# A nanobody against a cold-shock domain

A histidine on a strand of the target, a cold-shock DNA-binding domain protein, meets two aromatic rings from a nanobody. Every structure described here, and every gain, loss or tie in binding, is computed rather than measured.

Target sequence: MSTGTVKFYNSTKGFGFITKDDGGDLFFHISSVQGGEPNDGDKVEYELGEGPKGPCAINVKVTN

Starting nanobody: DVQLVESGGGLVQPGGSLRLSCAASGFTISSYSTGWFRQAPGKEREFIGAISADFDYAFYAVSVKGRFTISRDNSKNTLYLQMNSLRPEDTAVYYCAANEGKRGLDKDTEYWGQGTLVTVSS

Structure prediction before any mutation:
């Protein structure tokens, strides 16, 4: 389990990026987010996964 | 009524392949986020991967990267899990799961199948 912050979420396209606490950005798709659509700046827990374009976040949970 | 029925489990040797099926009834599979979990003896249910409702976007846990592929056949209303390069640690009961709409799958997912046993043993 890893932690980070939502850099942005595009509700029209259904994707965004997480800024990882340990550095770098990680793609996520809305279908990997538990609960509901996140907001920019939300703190999250997530796991690393694999998507069509390579690494992505899975099991994304807003913690704030 | 929504129902998910898994099939295709069995005994397979390490390095082998197996394809699991999850037949859905009571809903149109393309309108749901659908995916696969597994539970090995004495362990918690583990997320394997899912395919999104509206975007045909599939994603996977790193433990199965490059070995497992999720697909669906909308004409048969069926979700598939193709498992390649199987290892003894893949031994588990495999479950399909579904939530309506965009909601991600987790342990509180709305609908679950009964499970199908996959045993990987030499």
């Amino acid at each position: 389990m890893s932690t980070g912050t939502v850099k942005f979420y595009n509700s029209t396209k259904g994707f965004g990026f997480i800024t990882k606490d340990d550095g770098g950005d990680l793609f996520f798709h809305i279908s990997s987010v538990q609960g509901g659509e996140p907001n920019d700046g939300d703190k999250v827990e997530y796991e690393l996964g694999e998507g069509p374009k390579g690494p992505c976040a899975i099991n994304v949970k807003v913690t704030n | 009524d929504v129902q998910l029925v898994e099939s295709g489990g069995g005994l397979v040797q390490p390095g082998g392949s197996l394809r699991l099926s999850c037949a859905a009834s009571g809903f149109t599979i393309s309108s749901y986020s659908t995916g696969w979990f597994r539970q090995a003896p004495g362990k918690e249910r583990e997320f394997i991967g899912a395919i999104s409702a509206d975007f045909d976007y599939a994603f996977y846990a790193v433990s199965v990267k490059g070995r497992f592929t999720i697909s669906r056949d909308n004409s048969k209303n069926t979700l598939y899990l193709q498992m390649n390069s199987l290892r003894p640690e893949d031994t588990a009961v495999y479950y399909c799961a579904a939530n309506e709409g965009k909601r991600g799958l987790d342990k509180d997912t709305e609908y679950w199948g009964q499970g199908t046993l996959v045993t990987v043993s030499s």

Numbering is sequential along each chain. The binder's CDR2 sets Phe55 and Tyr57 against that histidine, His29, while CDR3 runs along the target from Ile30 to Gln34. In the framework, Phe47 rests on target Ile58, Val62 meets target Leu48 and Gly49, and Tyr60 and Lys65 engage target Glu50. Each variant is made from the working design, the best so far, which is initially the starting nanobody.

## 1. D106E

Asp106 in CDR3 rests against target Gln34. Adding D106E is predicted to make binding far weaker. No reliable pose emerges. Since the charge is conserved, the extra methylene may be what fits poorly.

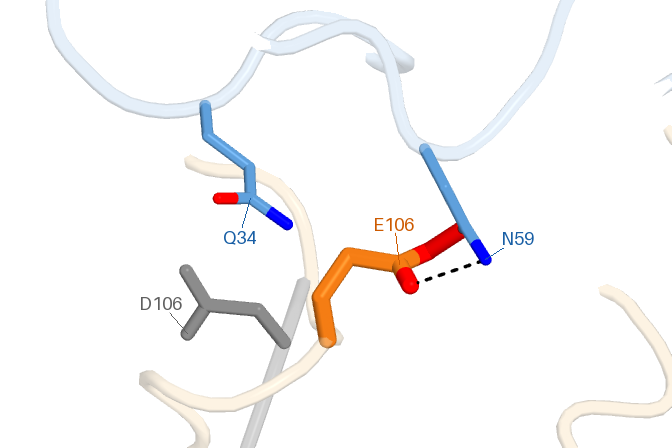
D106E beside target Gln34 and Asn59, with the old side chain gray, the new one orange and target residues blue. The close-ups each come from a single predicted structure, whose polar contacts are dashed; a bond that most other predictions lack is treated as absent in the text.

## 2. L105N

Leu105 in CDR3 grazes target Ser31, Gln34 and Asn59. Versus the working design, the L105N variant is predicted to be much the weaker binder. Its placement is uncertain, but a polar amide may deprive the loop of hydrophobic support.

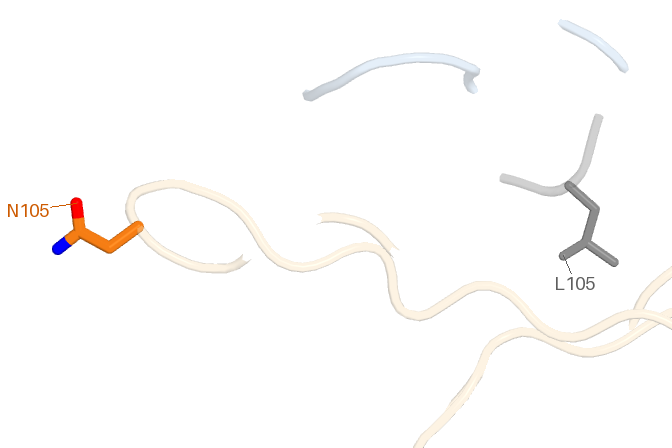
L105N, overlaid on the earlier design's pose.

## 3. F59R and K102H

Phe59 in CDR2 lies against target Ser31, Ser32 and Ile58, and Lys102 in CDR3 against target Ile30. For predicted binding, F59R with K102H is very harmful. No dependable complex results, and neither mutation can be blamed separately.

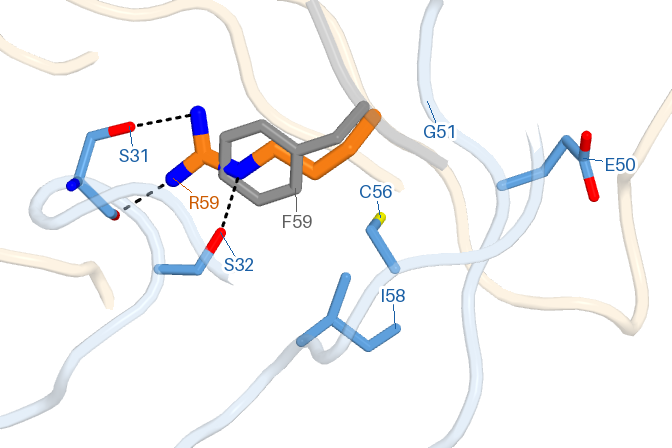
F59R near target Ser31, Ser32, Glu50 and Ile58.

## 4. S52H and F59Y

These CDR2 mutations replace Ser52, which brushes target His29 and Ser31, and Phe59, which covers target Ser31, Ser32 and Ile58. The result is modelled as a far looser binder, without a clear pose. Both side chains grow, so either might crowd the interface.

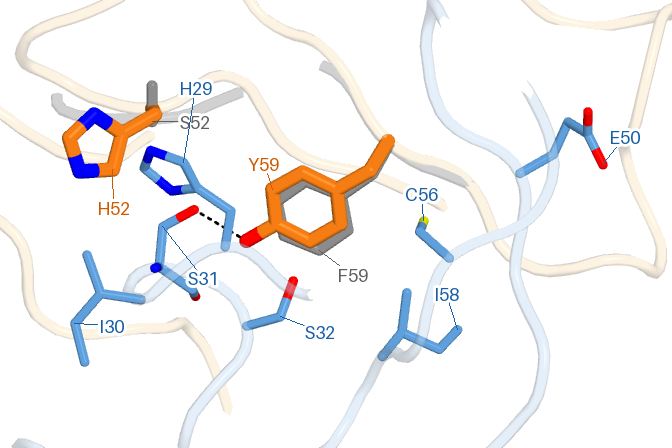
S52H and F59Y near target His29, Ser31, Ser32 and Ile58.

## 5. Y57N

Tyr57 in CDR2 nestles against target Phe27, His29 and Pro52. Adding Y57N is expected to weaken binding. The new contacts are uncertain, but a small amide probably cannot replace an aromatic face among these rings.

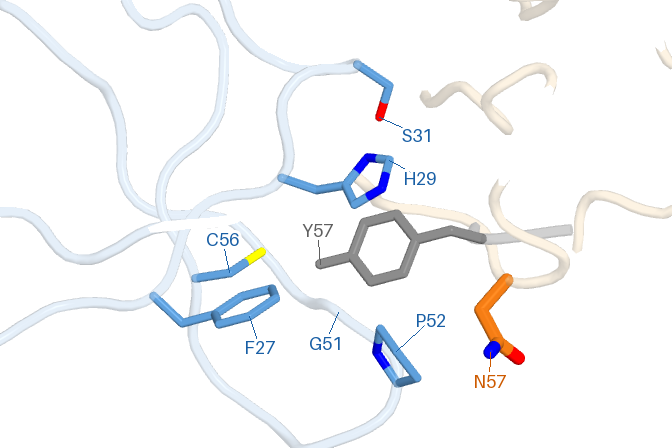
Y57N with target Phe27, His29 and Pro52.

## 6. F59L

Here binder Phe59, lying on target Ser31, Ser32 and Ile58, changes alone. The F59L variant is predicted to be the weaker binder. It has no trustworthy pose, though the result suggests that hydrophobicity alone is insufficient here.

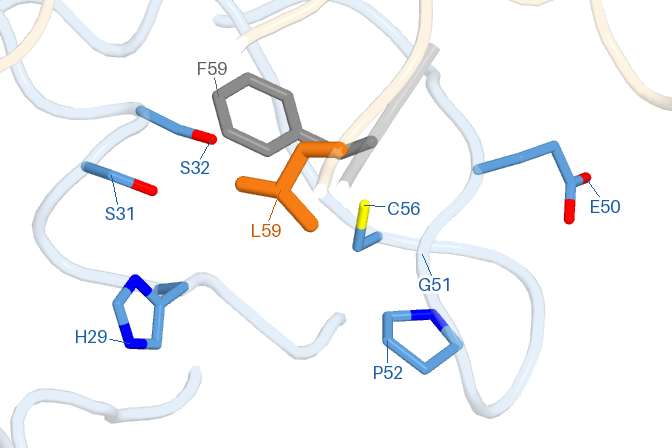
F59L near target Ser31, Ser32, Glu50 and Cys56.

## 7. R103L

Arg103 in CDR3 only skims target Val33 and Gly35. R103L is computed to benefit binding, and this variant becomes the working design.

Leu103 settles against target Ile30, Gly36 and Glu37. Its neighbor Lys102 gains a backbone-to-backbone hydrogen bond with target Ser31, plus packing and a salt bridge with target Glu37. Leucine's nonpolar contact probably seats the loop so that the adjacent residue also engages.

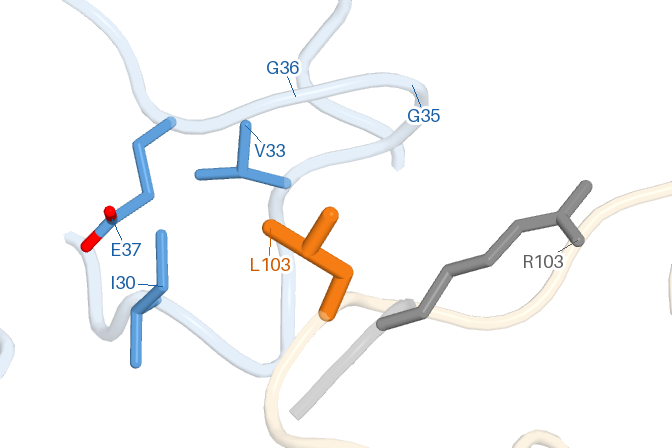
R103L among target Ile30, Val33, Gly35, Gly36 and Glu37.

## 8. G104H

Gly104 in CDR3 hydrogen-bonds to target Val33, backbone to backbone. With G104H, the nanobody is predicted to bind far more loosely than the working design. No convincing pose is found. Such a close approach of backbones may leave no room for a ring.

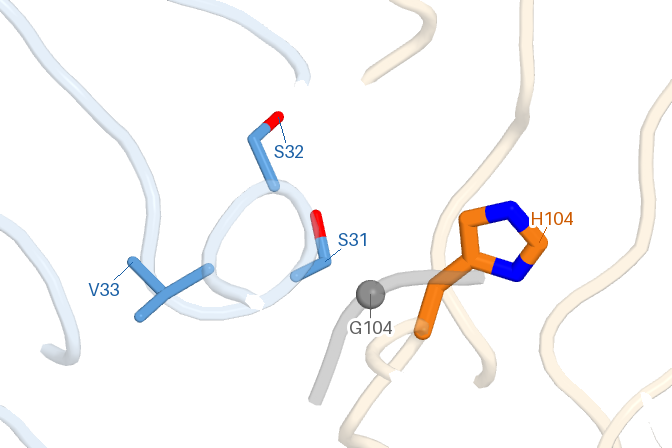
G104H beside target Ser31, Ser32 and Val33.

## 9. G104T

The same binder glycine, paired with target Val33, now becomes threonine. Adding G104T is expected to make binding much weaker. The complex is again uncertain. Even this smaller side chain may clash, or its branching may disfavor the backbone shape that glycine allows.

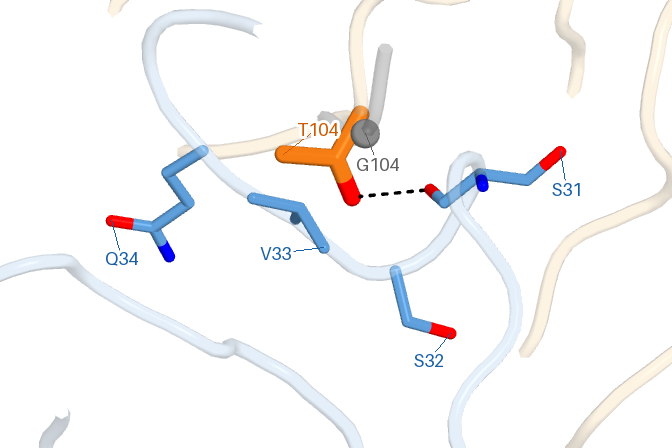
G104T beside target Ser31 through Gln34.

## 10. L103V

Binder Leu103 contacts target Ile30, Gly36 and Glu37. Versus the working design, the L103V variant is modelled as the weaker binder, so leucine stays.

Val103 merely grazes target Val33 and Gly35. Binder Lys102 loses its backbone bond to target Ser31 and its packing against Glu37, and binder Leu105 loses a backbone hydrogen bond to target Gln34. Valine seems too short to anchor the loop.

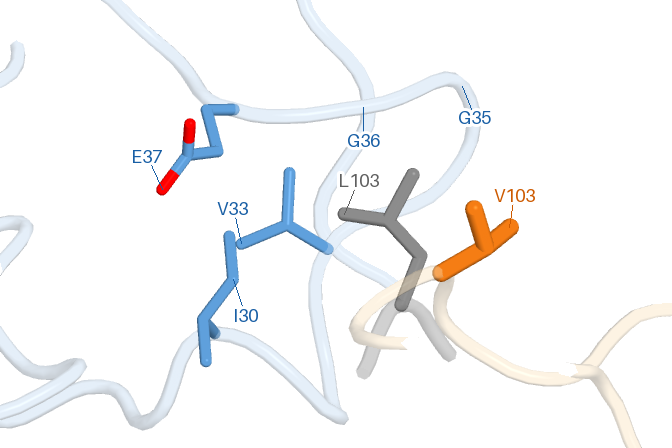
L103V among target Ile30, Val33, Gly35, Gly36 and Glu37.

## 11. S33G

Ser33 in CDR1 lightly touches target Ser31. For predicted binding, S33G is essentially inconsequential, and it is not kept. Glycine makes no steady target contact, suggesting that the serine hydroxyl contributes little.

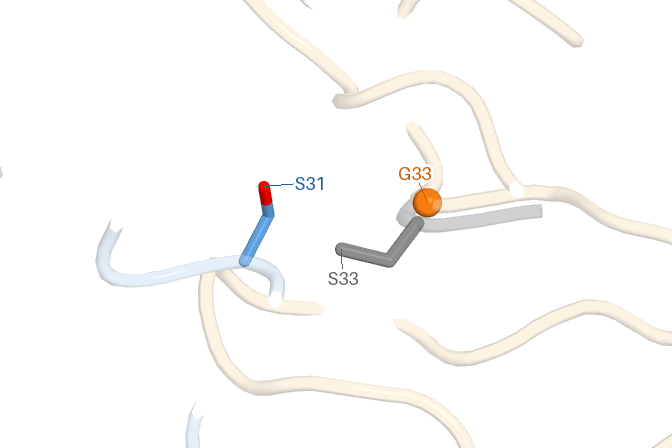
S33G near target Ser31.

## 12. L105Y

In the working design, the backbone of Leu105 hydrogen-bonds to target Gln34. L105Y yields what is predicted to be a far looser binder. It cannot be placed reliably, but a long, rigid ring may not fit where leucine does.

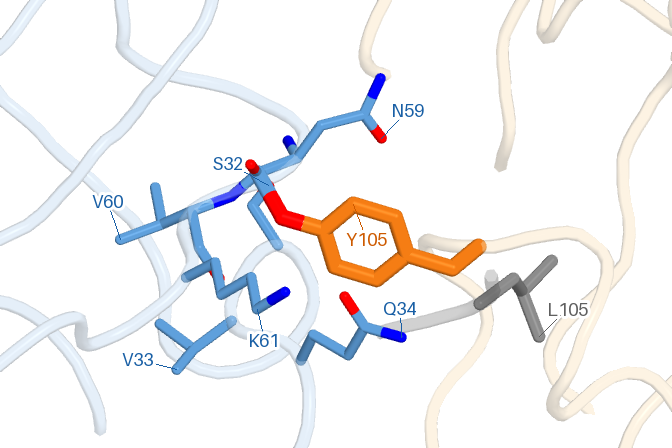
L105Y near target Gln34, Asn59, Val60 and Lys61.

## 13. F59S and K102R

Binder Phe59 covers target Ser31, Ser32 and Ile58. Binder Lys102 contacts target Ile30, bonds to the Ser31 backbone and forms a salt bridge with Glu37. Adding F59S and K102R is predicted to tighten binding, and both join R103L in the working design.

Ser59 only brushes target Ser32, Glu50, Cys56 and Ile58. Arg102 keeps the Ile30 contact and the salt bridge, lacks the Ser31 bond in this model, and hydrogen-bonds to the backbone of target Ser11. Its guanidinium group may link more partners than lysine's amine can, but the gain belongs to the pair, since neither mutation is tested alone.

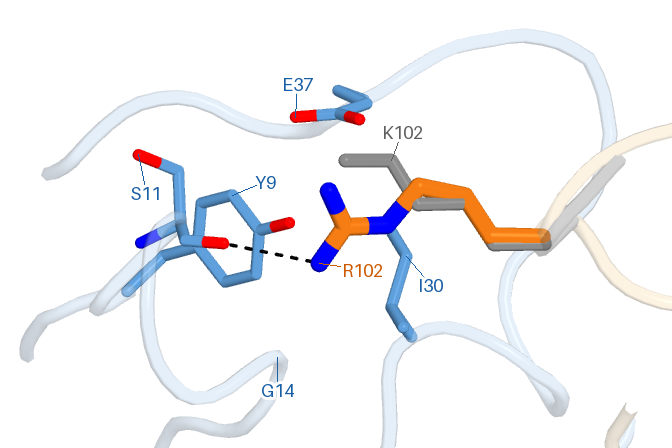
K102R with target Tyr9, Ser11, Gly14, Ile30 and Glu37.

## 14. S59R and L105T

Binder Ser59 skims target Ser32, Glu50, Cys56 and Ile58, while binder Leu105 bonds through its backbone to target Gln34. The variant with S59R and L105T is expected to be much the weaker binder. Its pose is unresolved, and either arginine's bulk or the loss of leucine could be responsible.

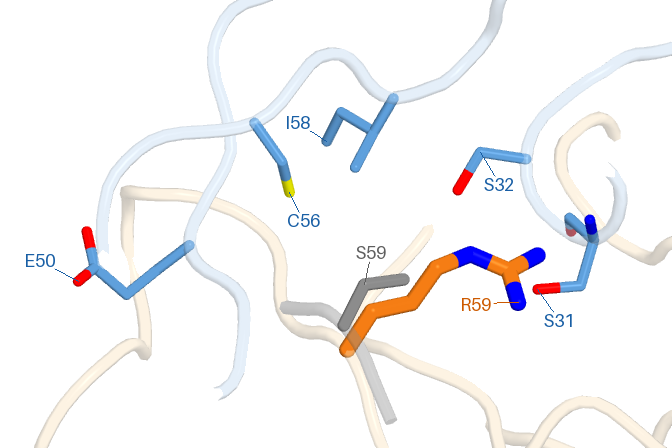
S59R, overlaid on the earlier design's pose, near target Ser32, Glu50, Cys56 and Ile58.

## 15. S33T

Binder Ser33 still makes glancing contact with target Ser31. S33T is computed to be beneficial for binding and enters the working design. Thr33 touches Ser31 just as lightly, so the contacts do not explain the gain.

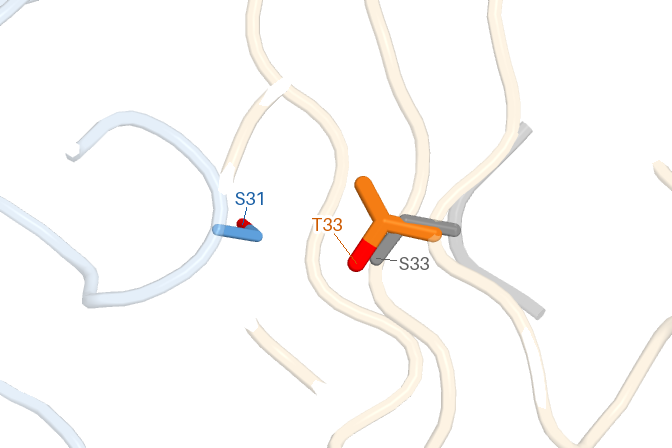
S33T near target Ser31.

## 16. L105G

This mutation removes the side chain of binder Leu105, whose backbone bonds to target Gln34. The resulting nanobody is predicted to bind far more loosely, and has no settled pose. Glycine could in principle make the same bond, so leucine's side chain probably helps hold the loop in position.

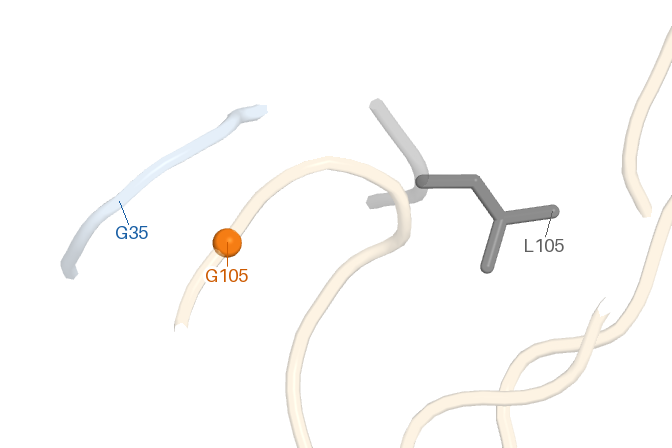
L105G, overlaid on the earlier design's pose, near target Gly35.

## 17. A58V

Ala58 in CDR2 grazes target Glu50, Gly51 and Pro52. Adding A58V is expected to leave binding about the same, and alanine stays. Valine keeps those faint contacts, while binder Phe55 loses its packing against target Gly14. The added bulk apparently finds nothing useful to grip.

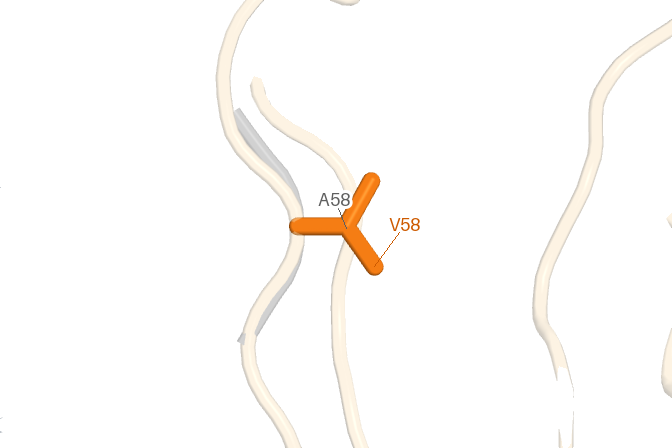
A58V, with no target residue close enough to draw.

## 18. S52F

Ser52 in CDR2 just reaches target His29 and Ser31. Versus the working design, the S52F variant is predicted to be far weaker. No reliable pose emerges. As with the histidine in variant 4, a ring may be too large for this space.

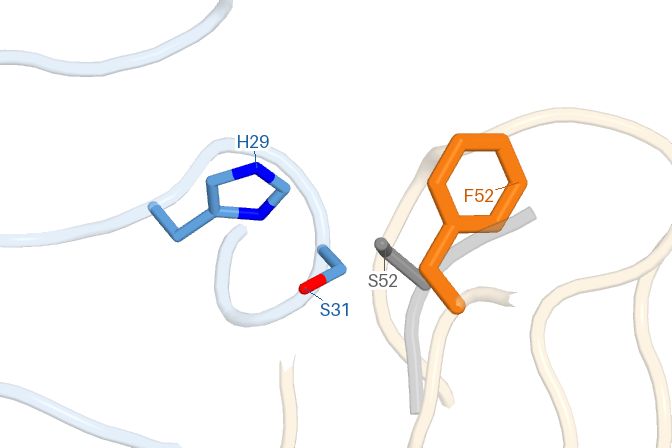
S52F beside target His29 and Ser31.

## 19. G104R

Binder Gly104 still pairs with the backbone of target Val33. For predicted binding, G104R is very harmful. Its contacts are uncertain, but since a flexible side chain fares as poorly as a ring or a branch, the position probably needs glycine.

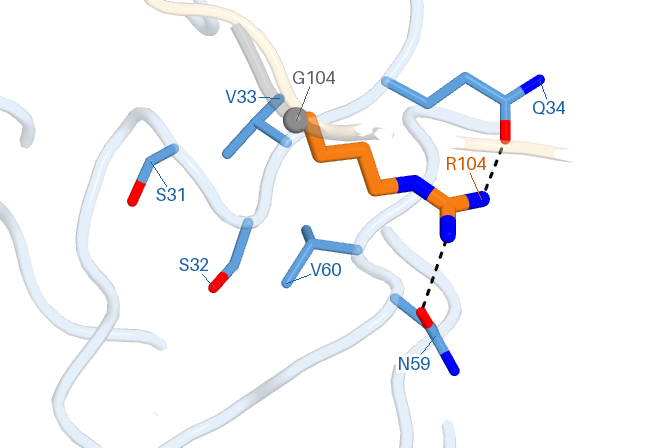
G104R near target Ser32, Val33, Gln34 and Asn59.

## What the target wants from a binder

The best design is variant 15, which carries S33T, F59S, K102R and R103L. It is predicted to bind far better than the start, with a confidently modelled interface.

Final sequence: DVQLVESGGGLVQPGGSLRLSCAASGFTISSYTTGWFRQAPGKEREFIGAISADFDYASYAVSVKGRFTISRDNSKNTLYLQMNSLRPEDTAVYYCAANEGRLGLDKDTEYWGQGTLVTVSS

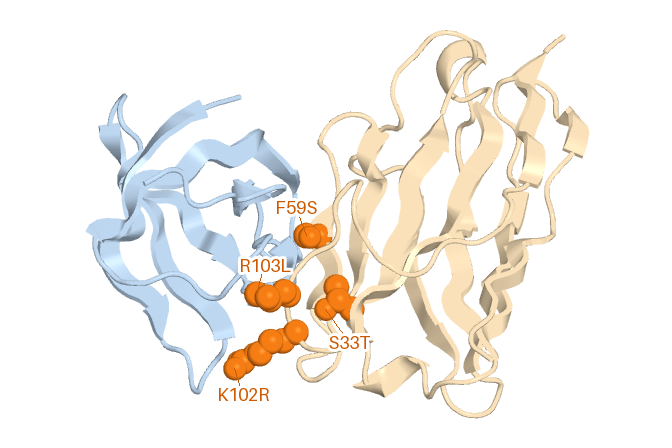
The final complex, with the target pale blue, the binder pale orange and side chains that differ from the start as orange spheres.

The predictions favor a CDR3 that lies closely along the target, with the backbones of binder Arg102, Gly104 and Leu105 hydrogen-bonded to target Ser31, Val33 and Gln34, respectively. They favor a long cation at binder position 102 to meet target Glu37, leucine at 103 to reach target Ile30, glycine at 104, leucine at 105 and the short acid aspartate at 106.

In CDR2, the preferred design keeps aromatic Phe55 and Tyr57 around target His29, and a small residue at 52. Ser59, favored together with Arg102, hydrogen-bonds to target Ser32 in the final model. Threonine is preferred at CDR1 position 33. The framework contacts persist, untested by mutation: Phe47 and Val62 provide hydrophobic packing, while Tyr60 and Lys65 hold target Glu50 by a backbone hydrogen bond and a salt bridge.

In the binder, the predictions argue against rings at 52, side chains at 104, shortening Leu103, lengthening Asp106, and giving up Tyr57 or Leu105. Leucine at 59 is also disfavored, while arginine and tyrosine there fare poorly in pairs and remain untested alone.